User: The target has a single tryptophan, on a strand, surrounded by basic residues and a few greasy ones. It is the HicA toxin of a toxin-antitoxin pair from Thermococcus, and the binder is a nanobody. Here are the sequences, numbered straight along each chain.

Target (HicA): MPMKRDHLVSTLTSKGFQKVTNRDHDWFFFVDPHTGEVYTQIRTKLSRGKKYKTLSDDLLQKIRRQLKFENKKQFTDYIKCTYTHVDHYNSLKQRGLI

Starting nanobody: QVQLVESGGGLAKPGGSLRLSCVATGTIVRDNVLGWYRQAPGKDRELVAEIDLDGEREYADSVKGRFTISRDDAKNAVYLQMSDLKSEDTAVYYCNILEFVYRGGRLVLDDYWGQGTRVTVSS

How does the nanobody meet that tryptophan?

Reply: The tryptophan is W27 of the target. In the starting model, V33 (CDR1), D52 (CDR2) and F100 (CDR3) of the binder all pack on it. Around it, the binder's E50, D52 and E58 form salt bridges with the target's K45, D54 pairs with R43, E56 with K62, and D111 with R23. L107 in CDR3 covers the greasy patch of V20, F29 and V38. Structures and outcomes alike are computed, not measured: a model judges whether each edit strengthens, weakens or leaves alone the predicted binding.

User: Start in CDR2. L53 packs on the target's R43. What does L53I do?

Reply: It scores below the starting design, which stays the running best. The model finds no trustworthy placement for I53, so there are no new contacts to read. Perhaps the branch close to the backbone in I suits the long R43 side chain less well than L does.

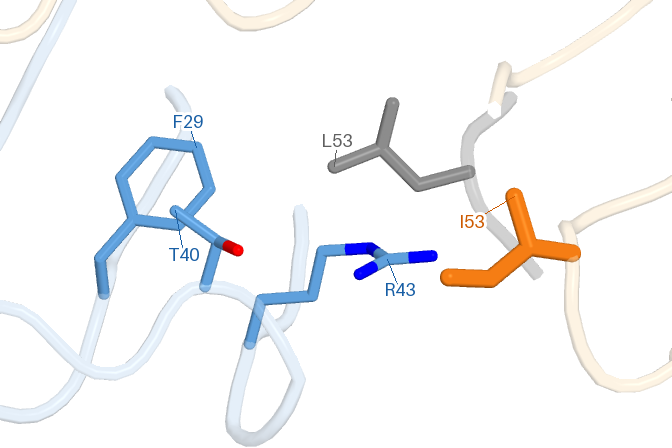
Close-up of L53I, with the old side chain in gray, the new one in orange and the target's F29, T40 and R43 in blue. These views use one predicted model apiece and draw its polar contacts as dashes; the text goes by what most predictions agree on, which may be fewer bonds.

User: Now CDR3. F100 packs on the target's W27 and F29, while G105 has no steady contact. How does F100I with G105T fare?

Reply: The pair scores below the running best, so neither edit is kept. The new side chains can't be placed with confidence. A plausible reason is that I gives up the aromatic ring F100 offers W27 and F29, but G105T could also contribute.

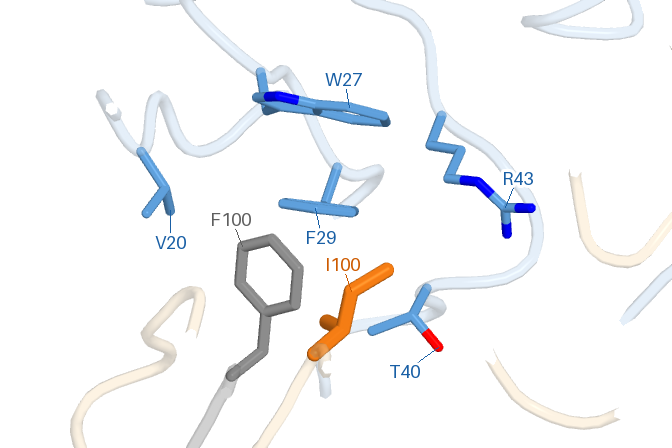
Close-up of F100I beside the target's V20, W27, F29, T40 and R43.

User: What about F100M with L107Y? L107 packs on the target's V20, F29 and V38, and its backbone hydrogen-bonds to Q18.

Reply: Below the running best again, and the starting design stands. The interface is too uncertain to say what M100 or Y107 touches. Both edits alter greasy contacts, and Y107 brings a polar hydroxyl to a mostly nonpolar patch, which may be part of the trouble.

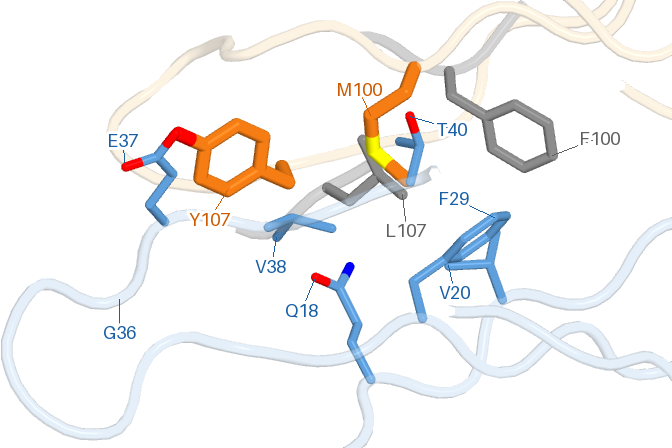
Close-up of F100M and L107Y, with the target's Q18, V20, F29, G36, E37, V38 and T40.

User: Then L107F avoids the hydroxyl. It comes with N96Q, where N96 hydrogen-bonds to the target's R23.

Reply: This pair also scores below the running best and is dropped. Neither new residue has a reliable position. F is bulkier than L, so it may crowd the patch; Q96 is longer than N and may disturb the link to R23. The trial can't separate the two.

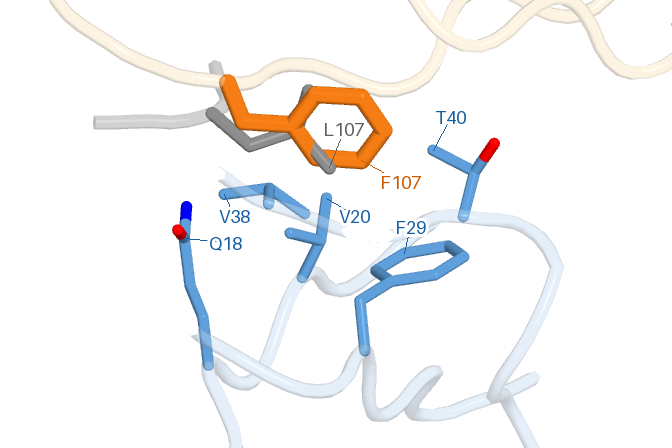
Close-up of L107F near the target's Q18, V20, F29, V38 and T40.

User: Try L107Y with a different partner, V33Y. V33 packs on the target's W27.

Reply: The running best keeps its place, as this variant scores below it. Here the contacts can be read, and the binder's pose has shifted. Y33 packs on W27 and K45, but Y107 reaches only V38 and T40. The binder's E56 loses K62 and Q66, Y102 loses V38, and R45 gains a salt bridge with D24 while sitting near the like-charged R23. The added bulk of two tyrosines probably forces the shift.

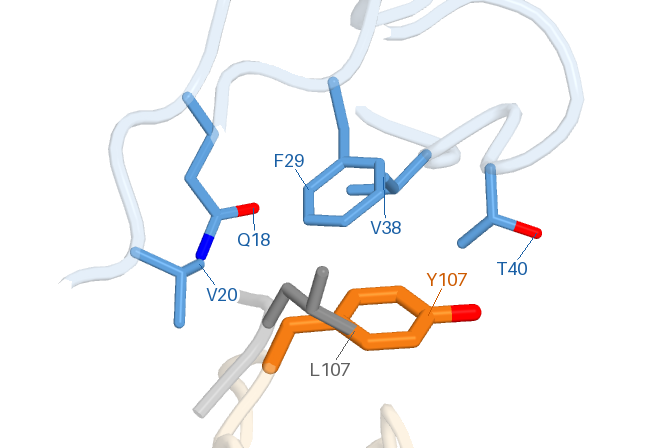
Close-up of L107Y with the target's Q18, V20, F29, V38 and T40.

User: And a charge at that position: L107R, together with G105S? G105 still has no steady contact.

Reply: That scores far below the running best, which is unchanged. No dependable contacts emerge for R107 or S105. The likely reason is that a positive charge is costly against V20, F29 and V38, though G105S is not cleared of blame.

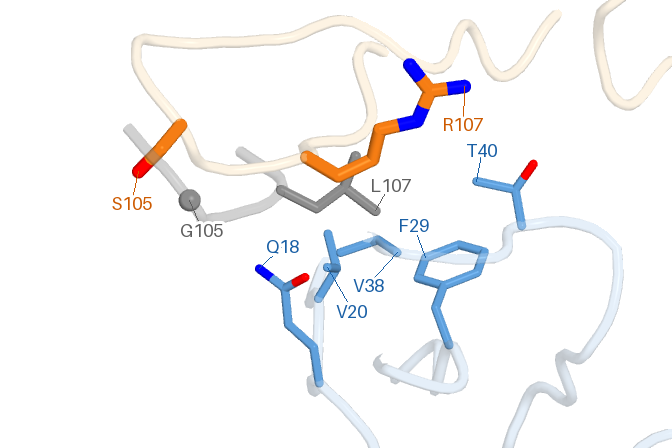
Close-up of L107R and G105S beside the target's Q18, V20, F29, V38 and T40.

User: Turn to E50 in CDR2, which forms a salt bridge with the target's K45. What happens with E50R plus F100L, given that F100 packs on W27 and F29?

Reply: The double edit scores below the running best and isn't carried forward. The model is unsure where R50 and L100 sit. R50 would replace K45's opposite charge with a like one, a probable penalty, while L100 also lacks the ring of F.

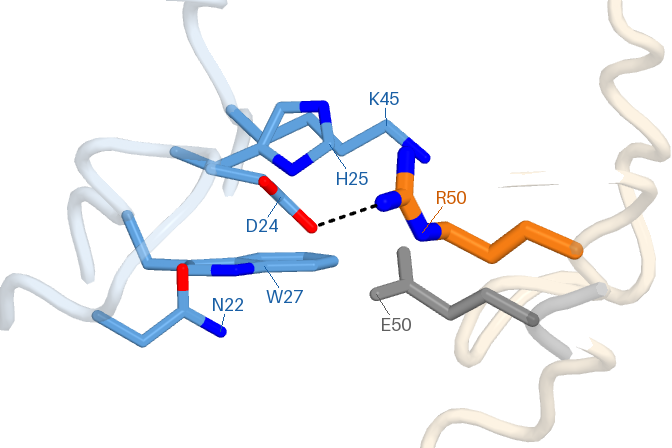
Close-up of E50R, with the target's N22, D24, H25, W27 and K45.

User: Two more acids, then: D52Y and D54Q. D52 packs on W27 and pairs with K45; D54 pairs with R43.

Reply: With both edits, the design scores below the running best, so both acids stay. No confident arrangement comes out for Y52 or Q54. Together they remove two negative charges facing two basic residues, which likely weakens the predicted attraction.

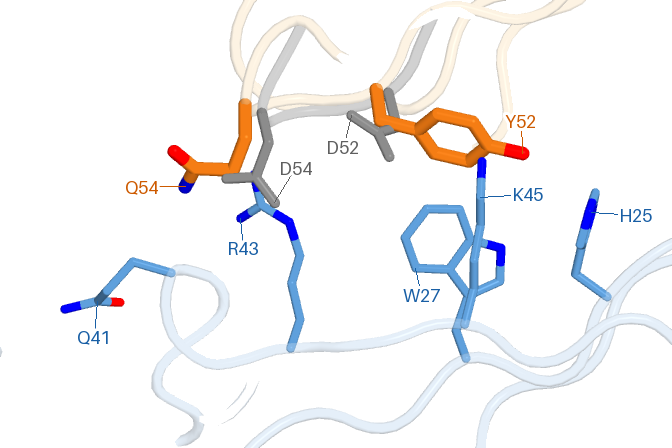
Close-up of D52Y and D54Q laid onto the earlier design's pose, with the target's H25, W27, Q41, R43 and K45.

User: F100Y would keep a ring against W27 and F29. It arrives with V108S, at a position without steady contact.

Reply: It still scores below the running best, and the starting design carries on. The new contacts remain unresolved. Y100 keeps the aromatic ring but adds a polar hydroxyl, which may not suit this greasy spot; V108S could share the blame.

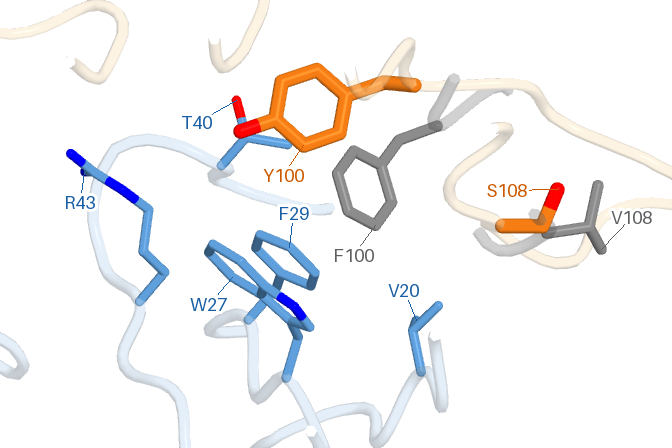
Close-up of F100Y and V108S near the target's V20, W27, F29, T40 and R43.

User: Move along CDR3 to L98, which packs on the target's N22. The edits are L98F and I28V, with I28 in CDR1 touching nothing steadily.

Reply: This variant scores above the starting design and becomes the running best, with both edits carried forward. F98 packs on N22 and also R23, and the binder's Y37 now packs on R23 too. In exchange, E50 loses its salt bridge with K45 and sits near D24, a like charge. The larger ring at 98 may explain the gain; V28 still has no steady contact, but its share isn't isolated.

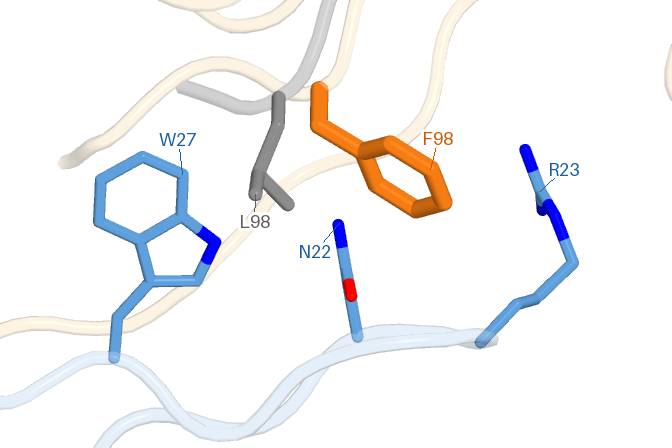
Close-up of L98F with the target's N22, R23 and W27.

User: In that design, L53 packs on the target's W27 and R43, and Y102 packs on V38. What do L53M and Y102F do?

Reply: Together they score above the running best and replace it, so M53 and F102 are kept. M53 holds W27 and R43 and adds F29, while F102 still packs on V38. M's long, flexible chain may suit this mixed surface, and F102 sheds a hydroxyl beside a greasy residue. Which edit matters more is unknown.

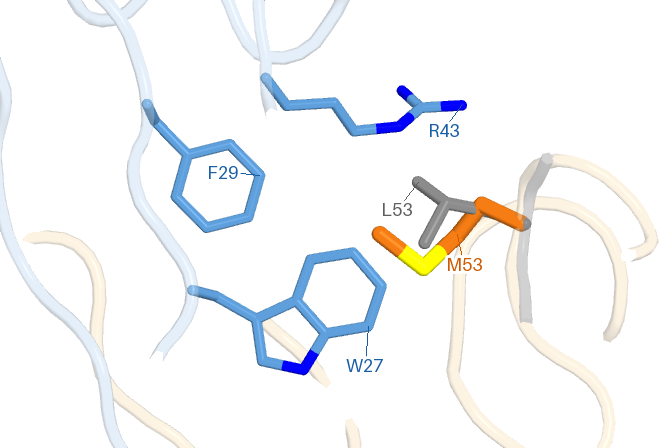
Close-up of L53M beside the target's W27, F29 and R43.

User: Next is a single edit in CDR1, D31L. D31 has no steady contact with the target.

Reply: D31L scores above the running best and joins it. L31 packs on the target's T40, a contact D31 lacked, even though the binder's E56 loses a salt bridge with K45. As the only edit, it earns the credit: a greasy side chain can probably rest against T40's methyl group better than a charged one.

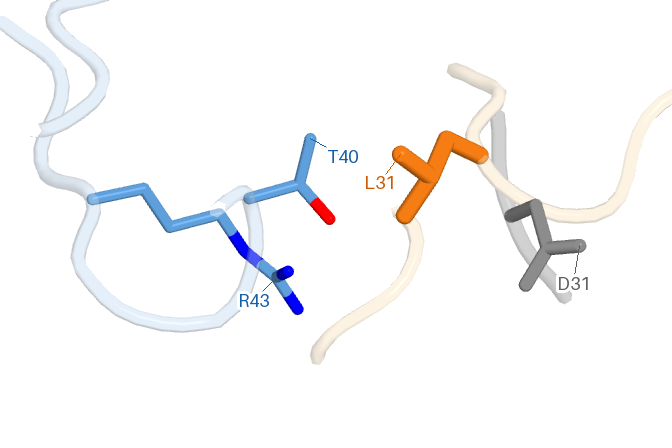
Close-up of D31L with the target's T40 and R43.

User: Back to position 98, where F98 now packs on N22. Consider F98E with G105L, G105 still having no steady contact.

Reply: The pair scores above the running best, and both edits are carried forward. E98's side chain hydrogen-bonds to N22 and to the backbone of R23, and forms a salt bridge with R23. L105 lightly grazes Q18, T35, G36 and V38. Elsewhere, the binder's L107 gains T40, and E56 regains K45 as E58 loses it. An acid facing basic R23 is a sensible explanation, but L105 may contribute.

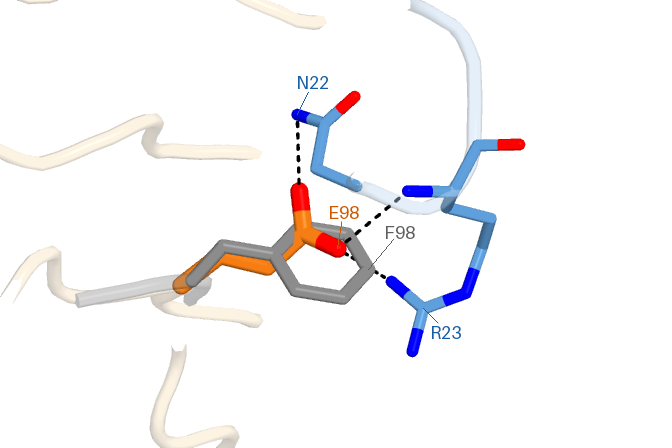
Close-up of F98E beside the target's N22 and R23.

User: Now trim around the tryptophan: V33A and F100M. V33 packs on W27, and F100 now packs on V20, W27 and F29.

Reply: The result scores far below the running best, which keeps V33 and F100. A33 still touches W27, but M100 packs on F29 and T40 instead. L31 loses T40 and M53 loses W27. E50 does regain K45, and N32 and L109 reach W27, yet these don't make up the difference. Less bulk at 33 and no ring at 100 probably loosen the fit around W27, in shares the trial can't divide.

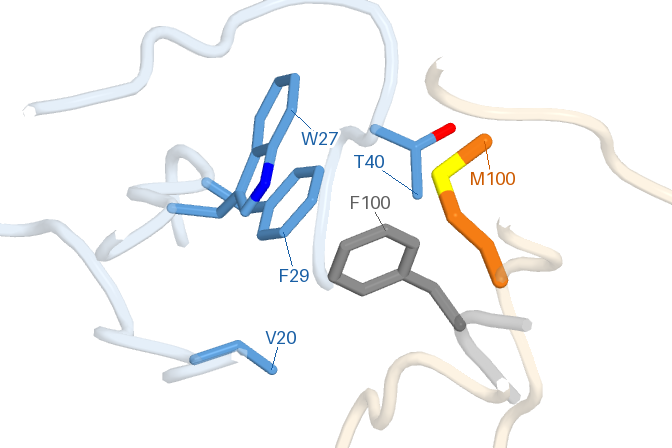
Close-up of F100M with the target's V20, W27, F29 and T40.

User: How much does E98 matter? E98L would remove its bonds to N22 and R23; D110A comes along, at a position with no steady contact.

Reply: The variant scores level with the running best, so the design stays as it is. L98 packs only on N22, and Y37 no longer packs on R23. The lost contacts would suggest a drop, and nothing in the new ones explains its absence. D110A might offset a loss, but that is untested.

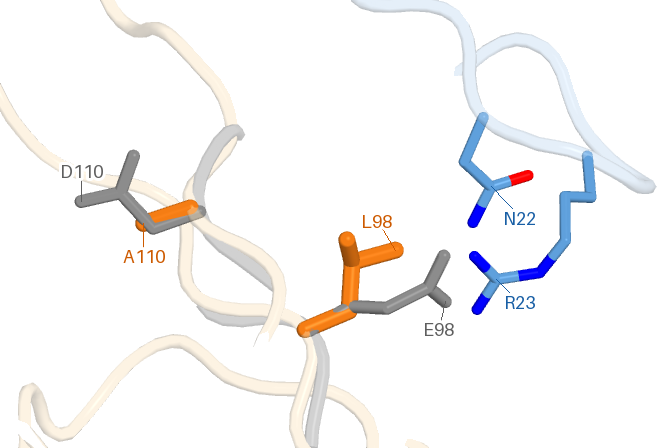
Close-up of E98L and D110A near the target's N22 and R23.

User: R106 only grazes the target's Q18. What does R106K do alone?

Reply: It comes out even with the running best, and R106 stays. K106 has the same slight contact with Q18. Since both side chains are long and positively charged, a swap at the edge of the interface plausibly changes little.

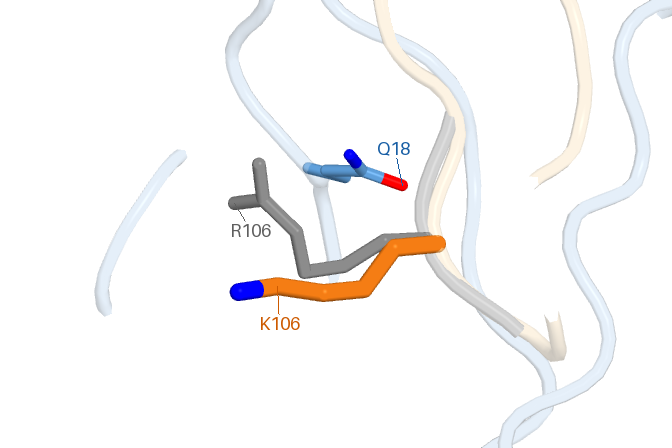
Close-up of R106K beside the target's Q18.

User: F100I returns in the improved design, this time with L105G. F100 packs on V20, W27 and F29, and L105 has its light contacts with Q18, T35, G36 and V38.

Reply: That scores far below the running best, so F100 and L105 remain. I100 packs only on T40, and G105 touches nothing steadily. L31 loses T40 and Y37 loses its packing on R23, while E50 regains K45, R30 bonds to T40 and N32 reaches W27. Losing the ring against W27 and F29 is a likely cause, with some doubt because L105 goes too.

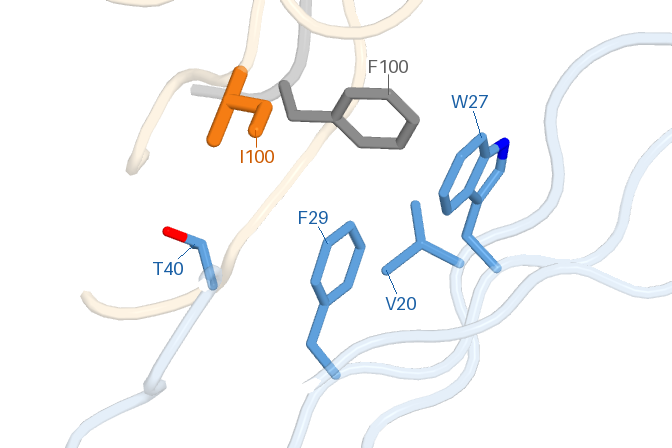
Close-up of F100I with the target's V20, W27, F29 and T40.

User: E50 now sits near D24, acid beside acid. What about E50R here, with L31V, where L31 packs on T40?

Reply: The score is on a par with the running best, and neither edit is adopted. R50 packs on D24 and forms a salt bridge with it, and V31 packs on F29 and T40. However, the binder's Y37 loses its hydrogen bond to R23. That loss may cancel the better charge match.

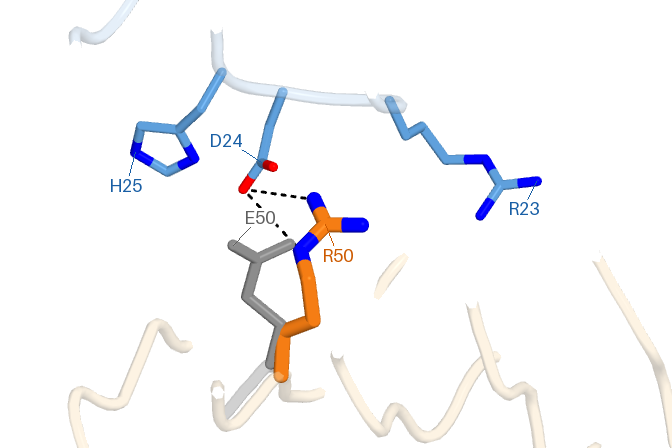
Close-up of E50R beside the target's R23, D24 and H25.

User: So which design is best overall, and what does it look like?

Reply: The best is the running best set by F98E with G105L. Relative to the start it carries I28V, D31L, L53M, L98E, Y102F and G105L. It scores far above the starting design, and its modelled interface is confident, though whether it really binds is unknown.

Final nanobody: QVQLVESGGGLAKPGGSLRLSCVATGTVVRLNVLGWYRQAPGKDRELVAEIDMDGEREYADSVKGRFTISRDDAKNAVYLQMSDLKSEDTAVYYCNIEEFVFRGLRLVLDDYWGQGTRVTVSS

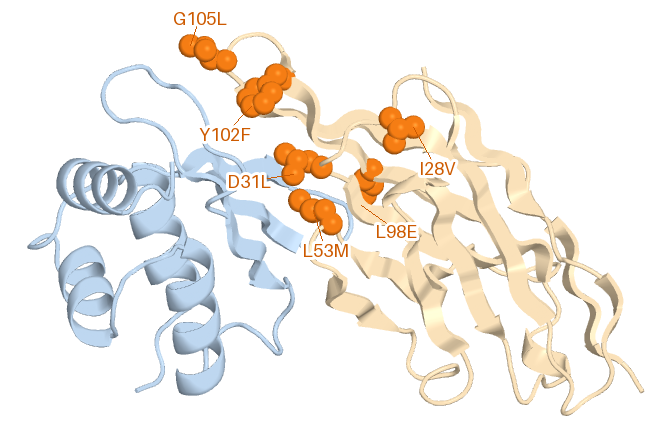
The whole final complex, with the target in pale blue, the binder in pale orange and the side chains that differ from the start as orange spheres.

User: What does this target want from a binder?

Reply: The predictions favor a greasy centre with acids around it. At 100, facing the target's V20, W27 and F29, keep F: I, L, M and Y all come out below, though always beside another edit. At 107, L suits the patch of V20, F29 and T40. Y, F and R score below it, R far below, again never alone. V33 belongs against W27; Y and A there appear only in losing pairs.

Around that centre, the basic residues call for acids. D52 and D54 face K45 and R43, and losing both lowers the score. E56 reaches K45, K62 and Q66, while D111 pairs with R23; neither was edited, so their value is inferred from contacts. Position 50 depends on its surroundings: E50R falls below, alongside F100L, when E50 bridges K45, but holds level, alongside L31V, when E50 sits near D24.

At the edges, L at 31 is the clearest gain, because D31L is tested alone and adds contact with T40. At 53, a flexible M beside W27 and R43 is favored, though its gain is shared with Y102F, while I alone scores below L. Position 98 is more forgiving: E meets R23 well in the model, yet L with D110A scores level. R or K will do at 106.

What to avoid, then, is replacing F100, putting bulk or charge at 107, or stripping the acids that face K45 and R43.